The surface this nanobody covers is mostly helical, with acidic side chains along one stretch, arginines along another, and leucines and histidines among them. It belongs to a DinB-like domain-containing protein from Actinomycetota.

Target sequence: MYDLTRATDVASLATEHAVEYADLLLTDSPKLRQRPAPEVWSPLEYACHMRDVLFVQRERALAARRWDTPEATPMGRDERVEHDGYADQRPSDVGRQLRDAAQLFANVLDRLKDEDWERTLIYSFPQRQERSVRWLALHTLHELRHHLRDMHLQLDS

Starting nanobody: QVQLVESGGGLVQPGGSLRLSCAASGFTLSKYLVNWYRQVPGQGLEWVTSIFTDGFTLYADSVKGRFTVSRDNPKSTVSLQMNSLKPEDTGVYYCMARSVRNIRLRHWGQGTQVTVSS

Computed backbone of the complex, before any changes:
């Protein structure tokens, strides 16, 4: 599925994608906060989600450096939407926070030694499976790309 | 002087093809994400496609499968190949280069007219 040889590109690409998220969040549009359907997040909620994914993935990468095959427990994606009040957050704050989260994630990736990339963690989604740090990085980029498309389509609808 | 210039627009029959070009001068396009937008008569500005510095692309549903964006970093150009053109594709097409280092730094082209007429 992922080309694991491309994992070292993720640090720079994650920061590049964060810039596009932050720019879309500067859009003066009520659509930023509108869910197109009850079970489909708004652009702002997707951006909050990706900010938090970047923080969580950073911690998972750090844990894989410290411990042999640690557990990456589920982040509670649906609970966070309500518990952290995603819909109420300010788009400009989220944009800044998302860029900072990407930079922090990139810093961890840029400092991995060759052997660190091969270390593993138990990833819970979609099912519990052992994954390398290479996979974790590429999966994070995949999620950034997936939800950026969601944001573009909703803001242009 | 920093410029971003579109070219390749024109009049074409439905089902035809055009290739738009977006050329940068005074800056290096390889460090920029490039978006294409169009202004369709009677409508606002519509996002068409994005191309990232590594060549990753996103497309609006209305053009997916018909349009292909590509970049040639040594030549500082981005191209938009438009196939199977429809009358609803008529509009002024703009490229916009966005700096990944400075979110507020954007370079817009002047636009190029595409007319699809039966």
């Amino acid at each position: 599925m992922y080309d694991l040889t491309r994992a070292t590109d993720v640090a720079s690409l994650a920061t590049e994608h964060a810039v596009e998220y932050a720019d879309l969040l500067l859009t003066d549009s009520p659509k930023l906060r509108q869910r197109p359907a009850p079970e489909v997040w708004s652009p702002l909620e997707y951006a909050c989600h990706m900010r938090d994914v970047l923080f969580v993935q950073r911690e998972r990468a750090l844990a894989a450096r410290r411990w042999d095959t640690p557990e990456a427990t589920p982040m509670g994606r649906d609970e966070r939407v309500e518990h952290d009040g995603y819909a109420d957050q300010r788009p400009s704050d989220v944009g800044r926070q998302l860029r900072d989260a990407a930079q922090l994630f990139a810093n961890v990736l840029d400092r991995l030694k060759d052997e660190d990339w091969e270390r593993t963690l138990i990833y819970s989604f979609p099912q519990r499976q052992e994954r390398s740090v290479r996979w974790l990085a590429l999966h994070t980029l995949h999620e950034l790309r997936h939800h950026l498309r969601d944001m573009h389509l909703q803001l242009d609808s | 002087q920093v410029q971003l210039v579109e070219s390749g627009g024109g009049l074409v029959q439905p089902g035809g093809s055009l290739r738009l070009s977006c050329a940068a001068s005074g800056f290096t396009l390889s460090k920029y994400l490039v978006n294409w937008y169009r202004q369709v008569p009677g409508q606002g500005l519509e996002w068409v496609t994005s191309i990232f510095t590594d060549g990753f692309t996103l497309y609006a549903d209305s053009v997916k499968g018909r349009f292909t964006v590509s970049r040639d970093n040594p030549k500082s150009t981005v191209s938009l190949q438009m196939n199977s053109l429809k009358p609803e594709d008529t509009g002024v097409y703009y490229c916009m280069a966005r700096s990944v280092r400075n979110i507020r730094l954007r370079h817009w082209g002047q636009g190029t007219q595409v007319t699809v007429s039966s």

All structures here are predicted, and every effect on binding is computed from the modelled interface rather than measured. Numbering is sequential along each chain, with no antibody scheme. Each mutant is made from, and compared with, the running best, initially the starting nanobody.

We begin in CDR2 with T53R. The binder's Thr53 lies against target Glu16 and hydrogen-bonds to it through both backbone and side chain. With this mutation, predicted affinity decreases. Arginine keeps the backbone bond, forms a salt bridge with Glu16 and reaches the backbone of target Ser12, but these apparently do not repay the loss of threonine's short hydrogen bond.

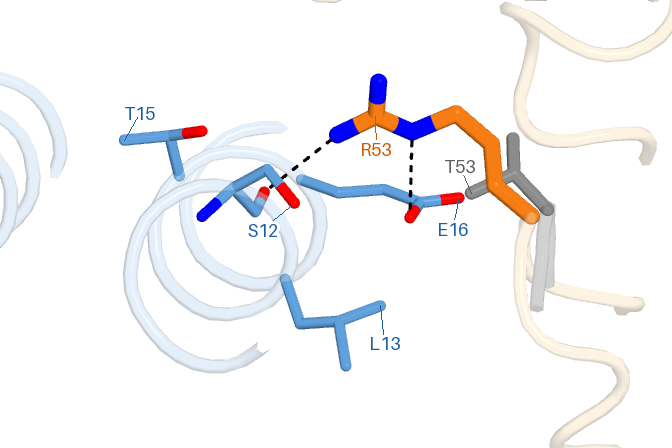
T53R near target Ser12 and Glu16, with the old side chain gray, the new one orange and target residues blue. Throughout, dashed lines are the polar contacts of just the one model drawn; the text follows the consensus of the predictions, so the two can differ.

F52S removes the neighboring ring, which rests on target Glu16, His17 and Leu148. The model reports essentially unaltered binding. Serine only grazes Glu16, His17 and target Arg145, suggesting that the ring contributes little on balance.

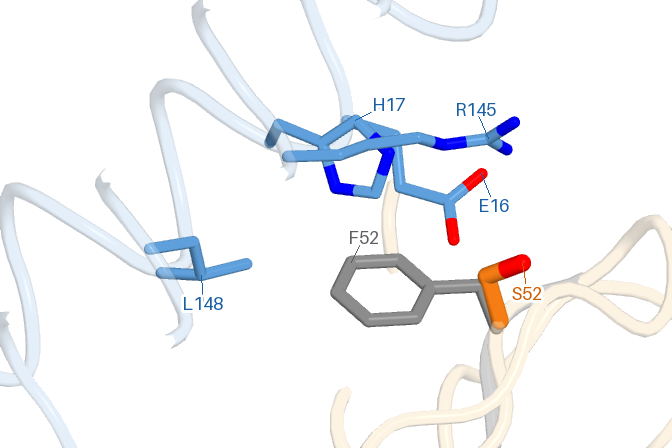
F52S with target Glu16, His17, Arg145 and Leu148.

F52V replaces the same ring with a branched side chain. In the calculation, this appears to compromise binding severely, and no reliable complex emerges. Since serine is tolerated, lost bulk is an unlikely cause; branching next to the backbone may fit poorly.

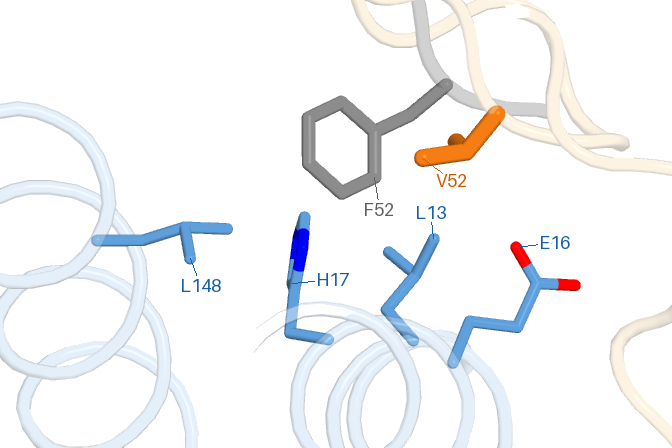
F52V with target Leu13, Glu16, His17 and Leu148.

D54E lengthens a CDR2 aspartate that touches target Leu13 and forms a salt bridge with Arg145. Affinity is expected to fall. Glutamate keeps the Leu13 contact but loses the bridge, although the binder's Trp47 gains contact with target Leu153. The charge probably has to sit at the right distance.

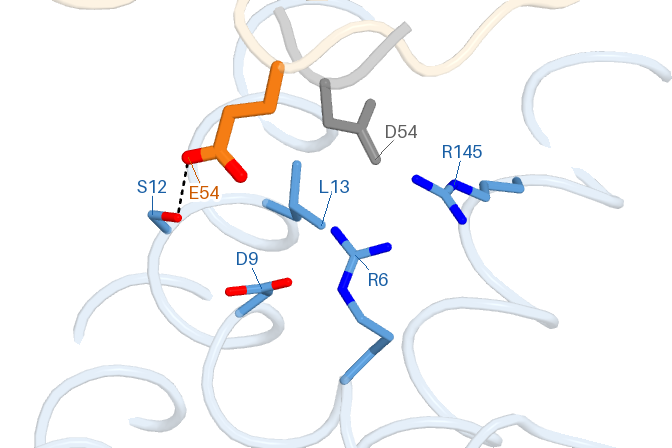
D54E with target Arg6, Leu13 and Arg145.

S99M+V100P alters CDR3, where Ser99 brushes target Val19 and Val100 leans on Glu16. The model predicts impaired binding. Methionine finds no lasting partner, while proline touches target Thr15 and Glu16. The binder's Asn35 and Arg101 gain polar contacts, but its Arg98, Ile103 and Arg106 lose contacts with target Asp23 and Val19. The loop probably shifts, though neither mutation can be singled out.

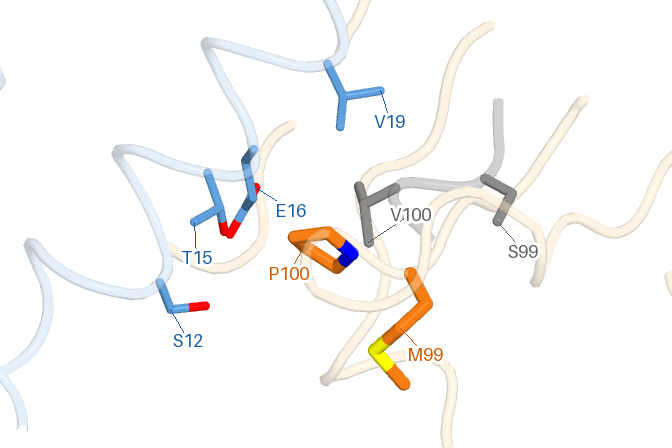
S99M+V100P with target Thr15, Glu16 and Val19.

F52A trims the ring over target Glu16, His17 and Leu148 to a methyl group. Computationally, it appears neutral. Alanine hardly reaches Glu16 and His17, and target Glu20 trades contact with the binder's Leu33 for a hydrogen bond from Asn35. Again the phenyl ring looks dispensable.

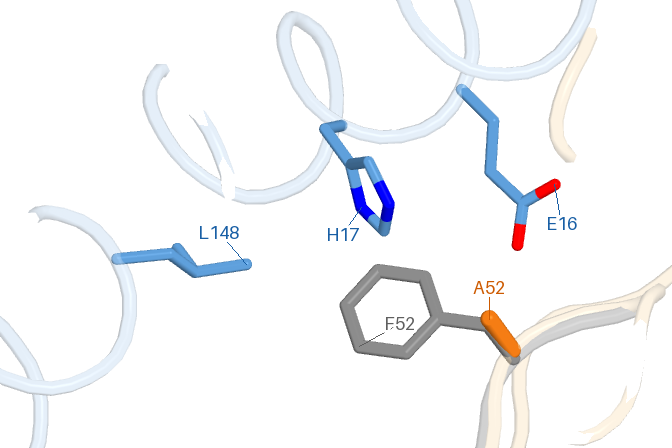
F52A with target Glu16, His17 and Leu148.

F52G+F56T removes that ring together with another in CDR2, which lies against target Arg145. Predicted affinity drops sharply, and the model cannot place the binder with confidence. Glycine may loosen the loop, or Arg145 may need its aromatic cover; the pair does not tell us which.

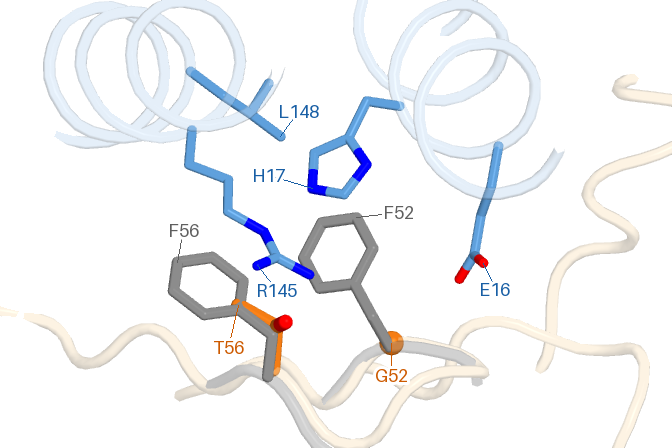
F52G+F56T laid onto the earlier design's pose, with target Glu16, His17, Arg145 and Leu148.

Y59R changes a CDR2 tyrosine that only skims target Arg149. The model reports improved binding, and this mutant becomes the running best. Arginine has no steady target partner here. The binder's Asn35 gains a hydrogen bond to Glu20, but that also happens in mutants that fare no better, so the contacts leave the gain unexplained.

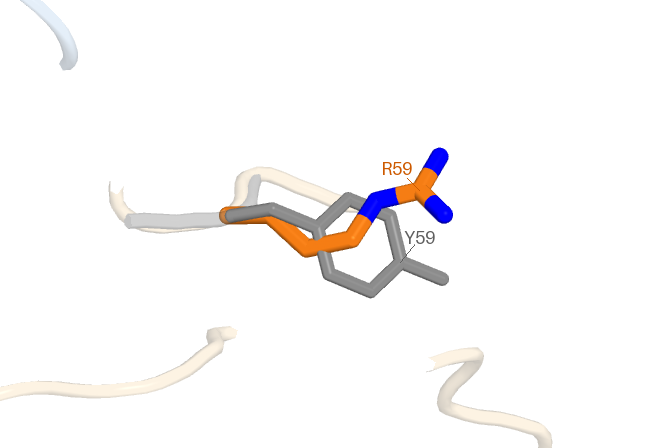
Y59R, with no target residue close enough to be drawn.

F52Y+S99N adds a hydroxyl to the ring over target Glu16, His17 and Leu148, and changes the serine near Val19. In the calculation, the pair appears to boost binding, and both mutations are carried forward. Tyr52 keeps the ring contacts and hydrogen-bonds to target Glu20, while the bond from the binder's Asn35 disappears. Asn99 still only brushes Val19, but the binder's Arg101 and Ile103 gain contacts with target Arg99 and Asp23, respectively. The hydroxyl is a plausible cause, though this mutant does not isolate it.

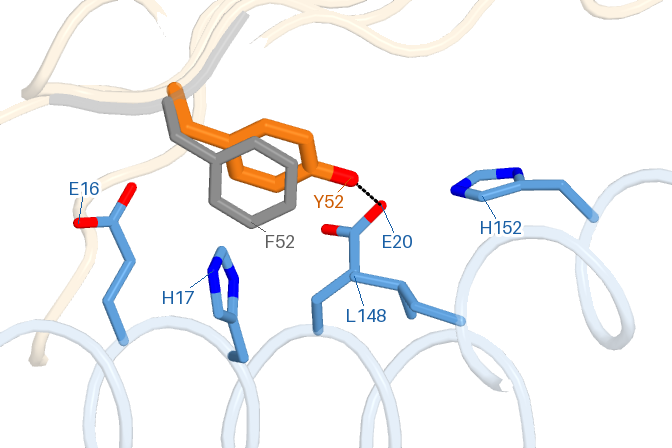
F52Y with target Glu16, His17, Glu20 and Leu148.

D54Q neutralizes the aspartate, which in the running best touches target Leu13 and bridges to both Arg6 and Arg145. Affinity is expected to fall steeply, with no dependable binding pose. Glutamine has glutamate's extra length and lacks its charge, so both results suggest that this site needs a short acid.

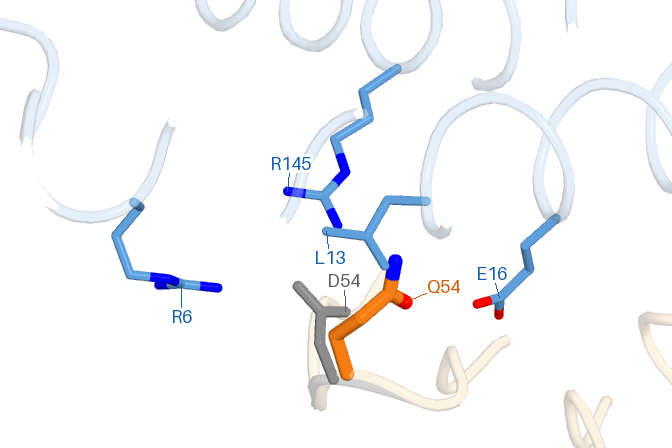
D54Q laid onto the earlier design's pose, with target Arg6, Leu13 and Arg145.

S50D+Y52R puts two charges into CDR2. Ser50 lies at the edge of contact with target Glu20 and His152, and Tyr52 bonds to Glu20. The model predicts greatly impaired binding and settles on no convincing complex. Aspartate may repel Glu20, or arginine may fit badly in the ring's place.

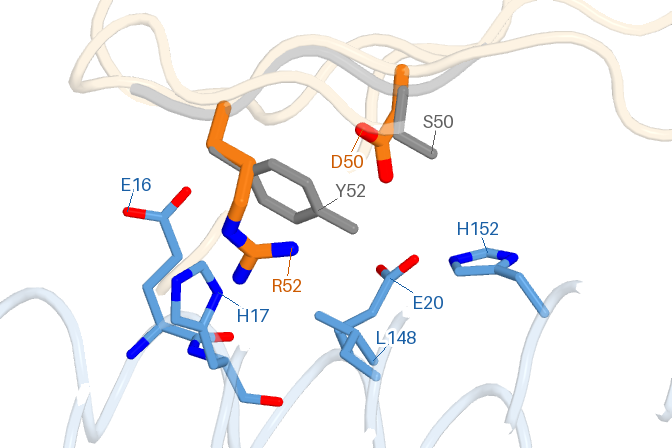
S50D+Y52R laid onto the earlier design's pose, with target Glu16, Glu20 and His152.

L58W enlarges a CDR2 leucine nestled against target Leu148 and Arg149. Computationally, it appears to compromise binding badly, leaving the binder's position uncertain. The indole is probably too large for this spot on the helix.

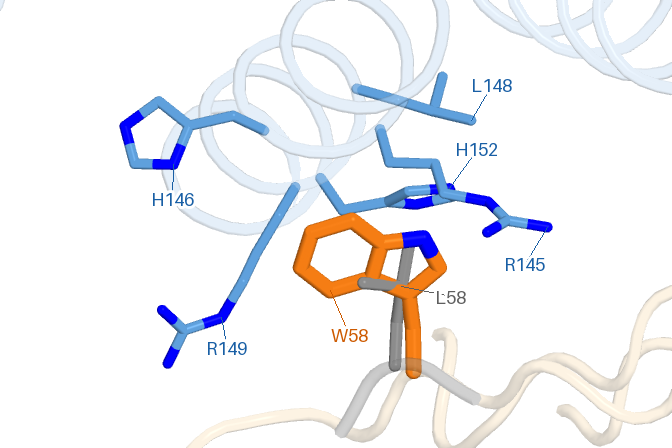
L58W with target Arg145, Leu148, Arg149 and His152.

L33S shrinks a CDR1 leucine that presses against target Glu20. Predicted affinity rises greatly, making this the running best. Serine hardly touches Glu16 or Glu20, but the binder's Asn35 regains its bond to Glu20, and its Trp47 picks up target Arg149 and Leu153 while Asp61 lets go of Leu153. Removing a greasy group beside the carboxylate likely leaves room for polar partners.

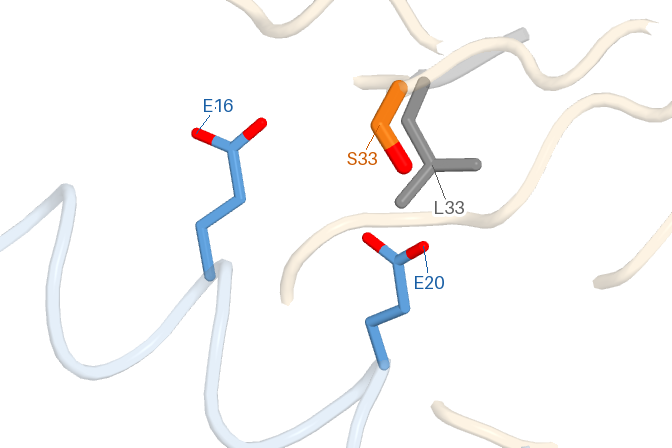
L33S with target Glu16 and Glu20.

Y52Q+L58F exchanges the tyrosine that bonds to target Glu20 and the leucine against Leu148 and Arg149. The model reports much weaker binding. Glutamine keeps the Glu20 bond and the His17 contact but loses Glu16 and Leu148. Phenylalanine trades Arg149 for Arg145, and the binder's Asn35 loses its Glu20 bond. Either the missing ring at 52 or the added bulk at 58 could be responsible.

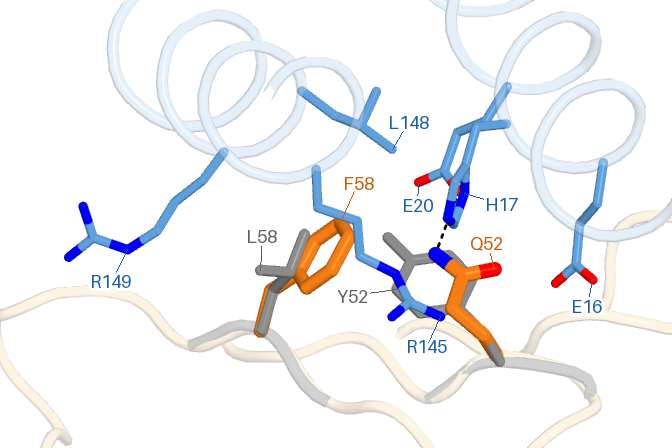
Y52Q+L58F with target His17, Glu20, Arg145, Leu148 and Arg149.

Y52F+I103V removes the hydroxyl bonded to target Glu20 and shortens a CDR3 isoleucine that touches target Val19, Ala22, Asp23 and Arg99. In the calculation, binding appears to suffer heavily. Phenylalanine keeps the ring contacts without the hydrogen bond, and valine reaches only Val19. Both losses may count.

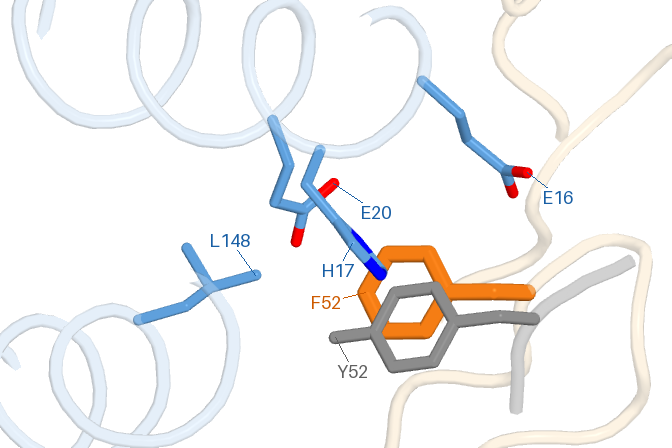
Y52F with target Glu16, His17, Glu20 and Leu148.

Y52F alone removes the same Glu20-bonded hydroxyl while leaving Ile103 in place. Affinity is expected to decrease. The ring contacts persist, but the hydrogen bond goes, and the binder's Trp47 loses target Arg149 and Leu153. This isolates the hydroxyl's value, and the larger drop in the double mutant implies that Ile103 contributes too.

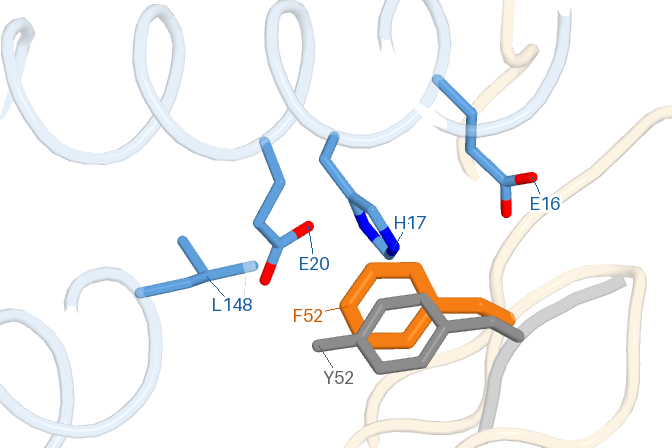
Y52F alone, with target Glu16, His17, Glu20 and Leu148.

The best design overall is therefore L33S+F52Y+Y59R+S99N, with a confidently modelled interface and far better predicted binding than the start.

Final sequence: QVQLVESGGGLVQPGGSLRLSCAASGFTLSKYSVNWYRQVPGQGLEWVTSIYTDGFTLRADSVKGRFTVSRDNPKSTVSLQMNSLKPEDTGVYYCMARNVRNIRLRHWGQGTQVTVSS

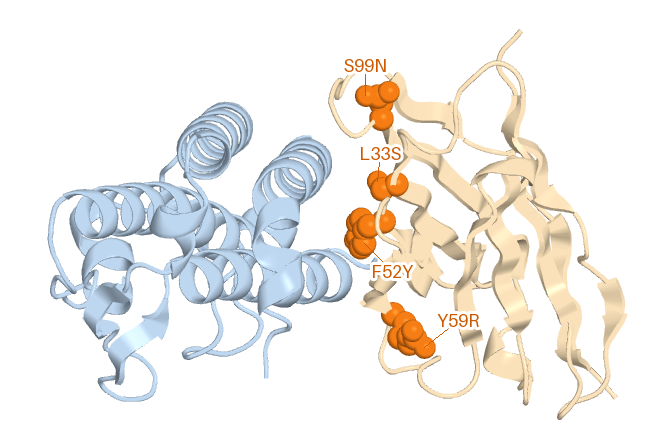
The final complex, with the target pale blue, the binder pale orange and the side chains that differ from the start as orange spheres.

The predictions favor a binder that surrounds target Glu20 with polar partners: Tyr52 and Asn35 for hydrogen bonds, Arg98 for a salt bridge, and a small serine at 33 to make room. Target Glu16 is best served by threonine at binder position 53, Arg145 by aspartate at 54, Leu148 and Arg149 by leucine at 58, and the patch around Val19 and Ala22 by isoleucine at 103. Arg59 is also favored, for unclear reasons. The binder's Arg98 and Arg106 pair with target Asp23, and its framework Trp47 covers target Arg149, His152 and Leu153, though none of these three binder residues is tested by mutation.

The predictions argue against valine at 52, arginine at 53, a longer or neutral side chain at 54 and tryptophan at 58. The paired changes that strip both CDR2 rings, add charges at 50 and 52, or put methionine and proline into CDR3 are also best avoided.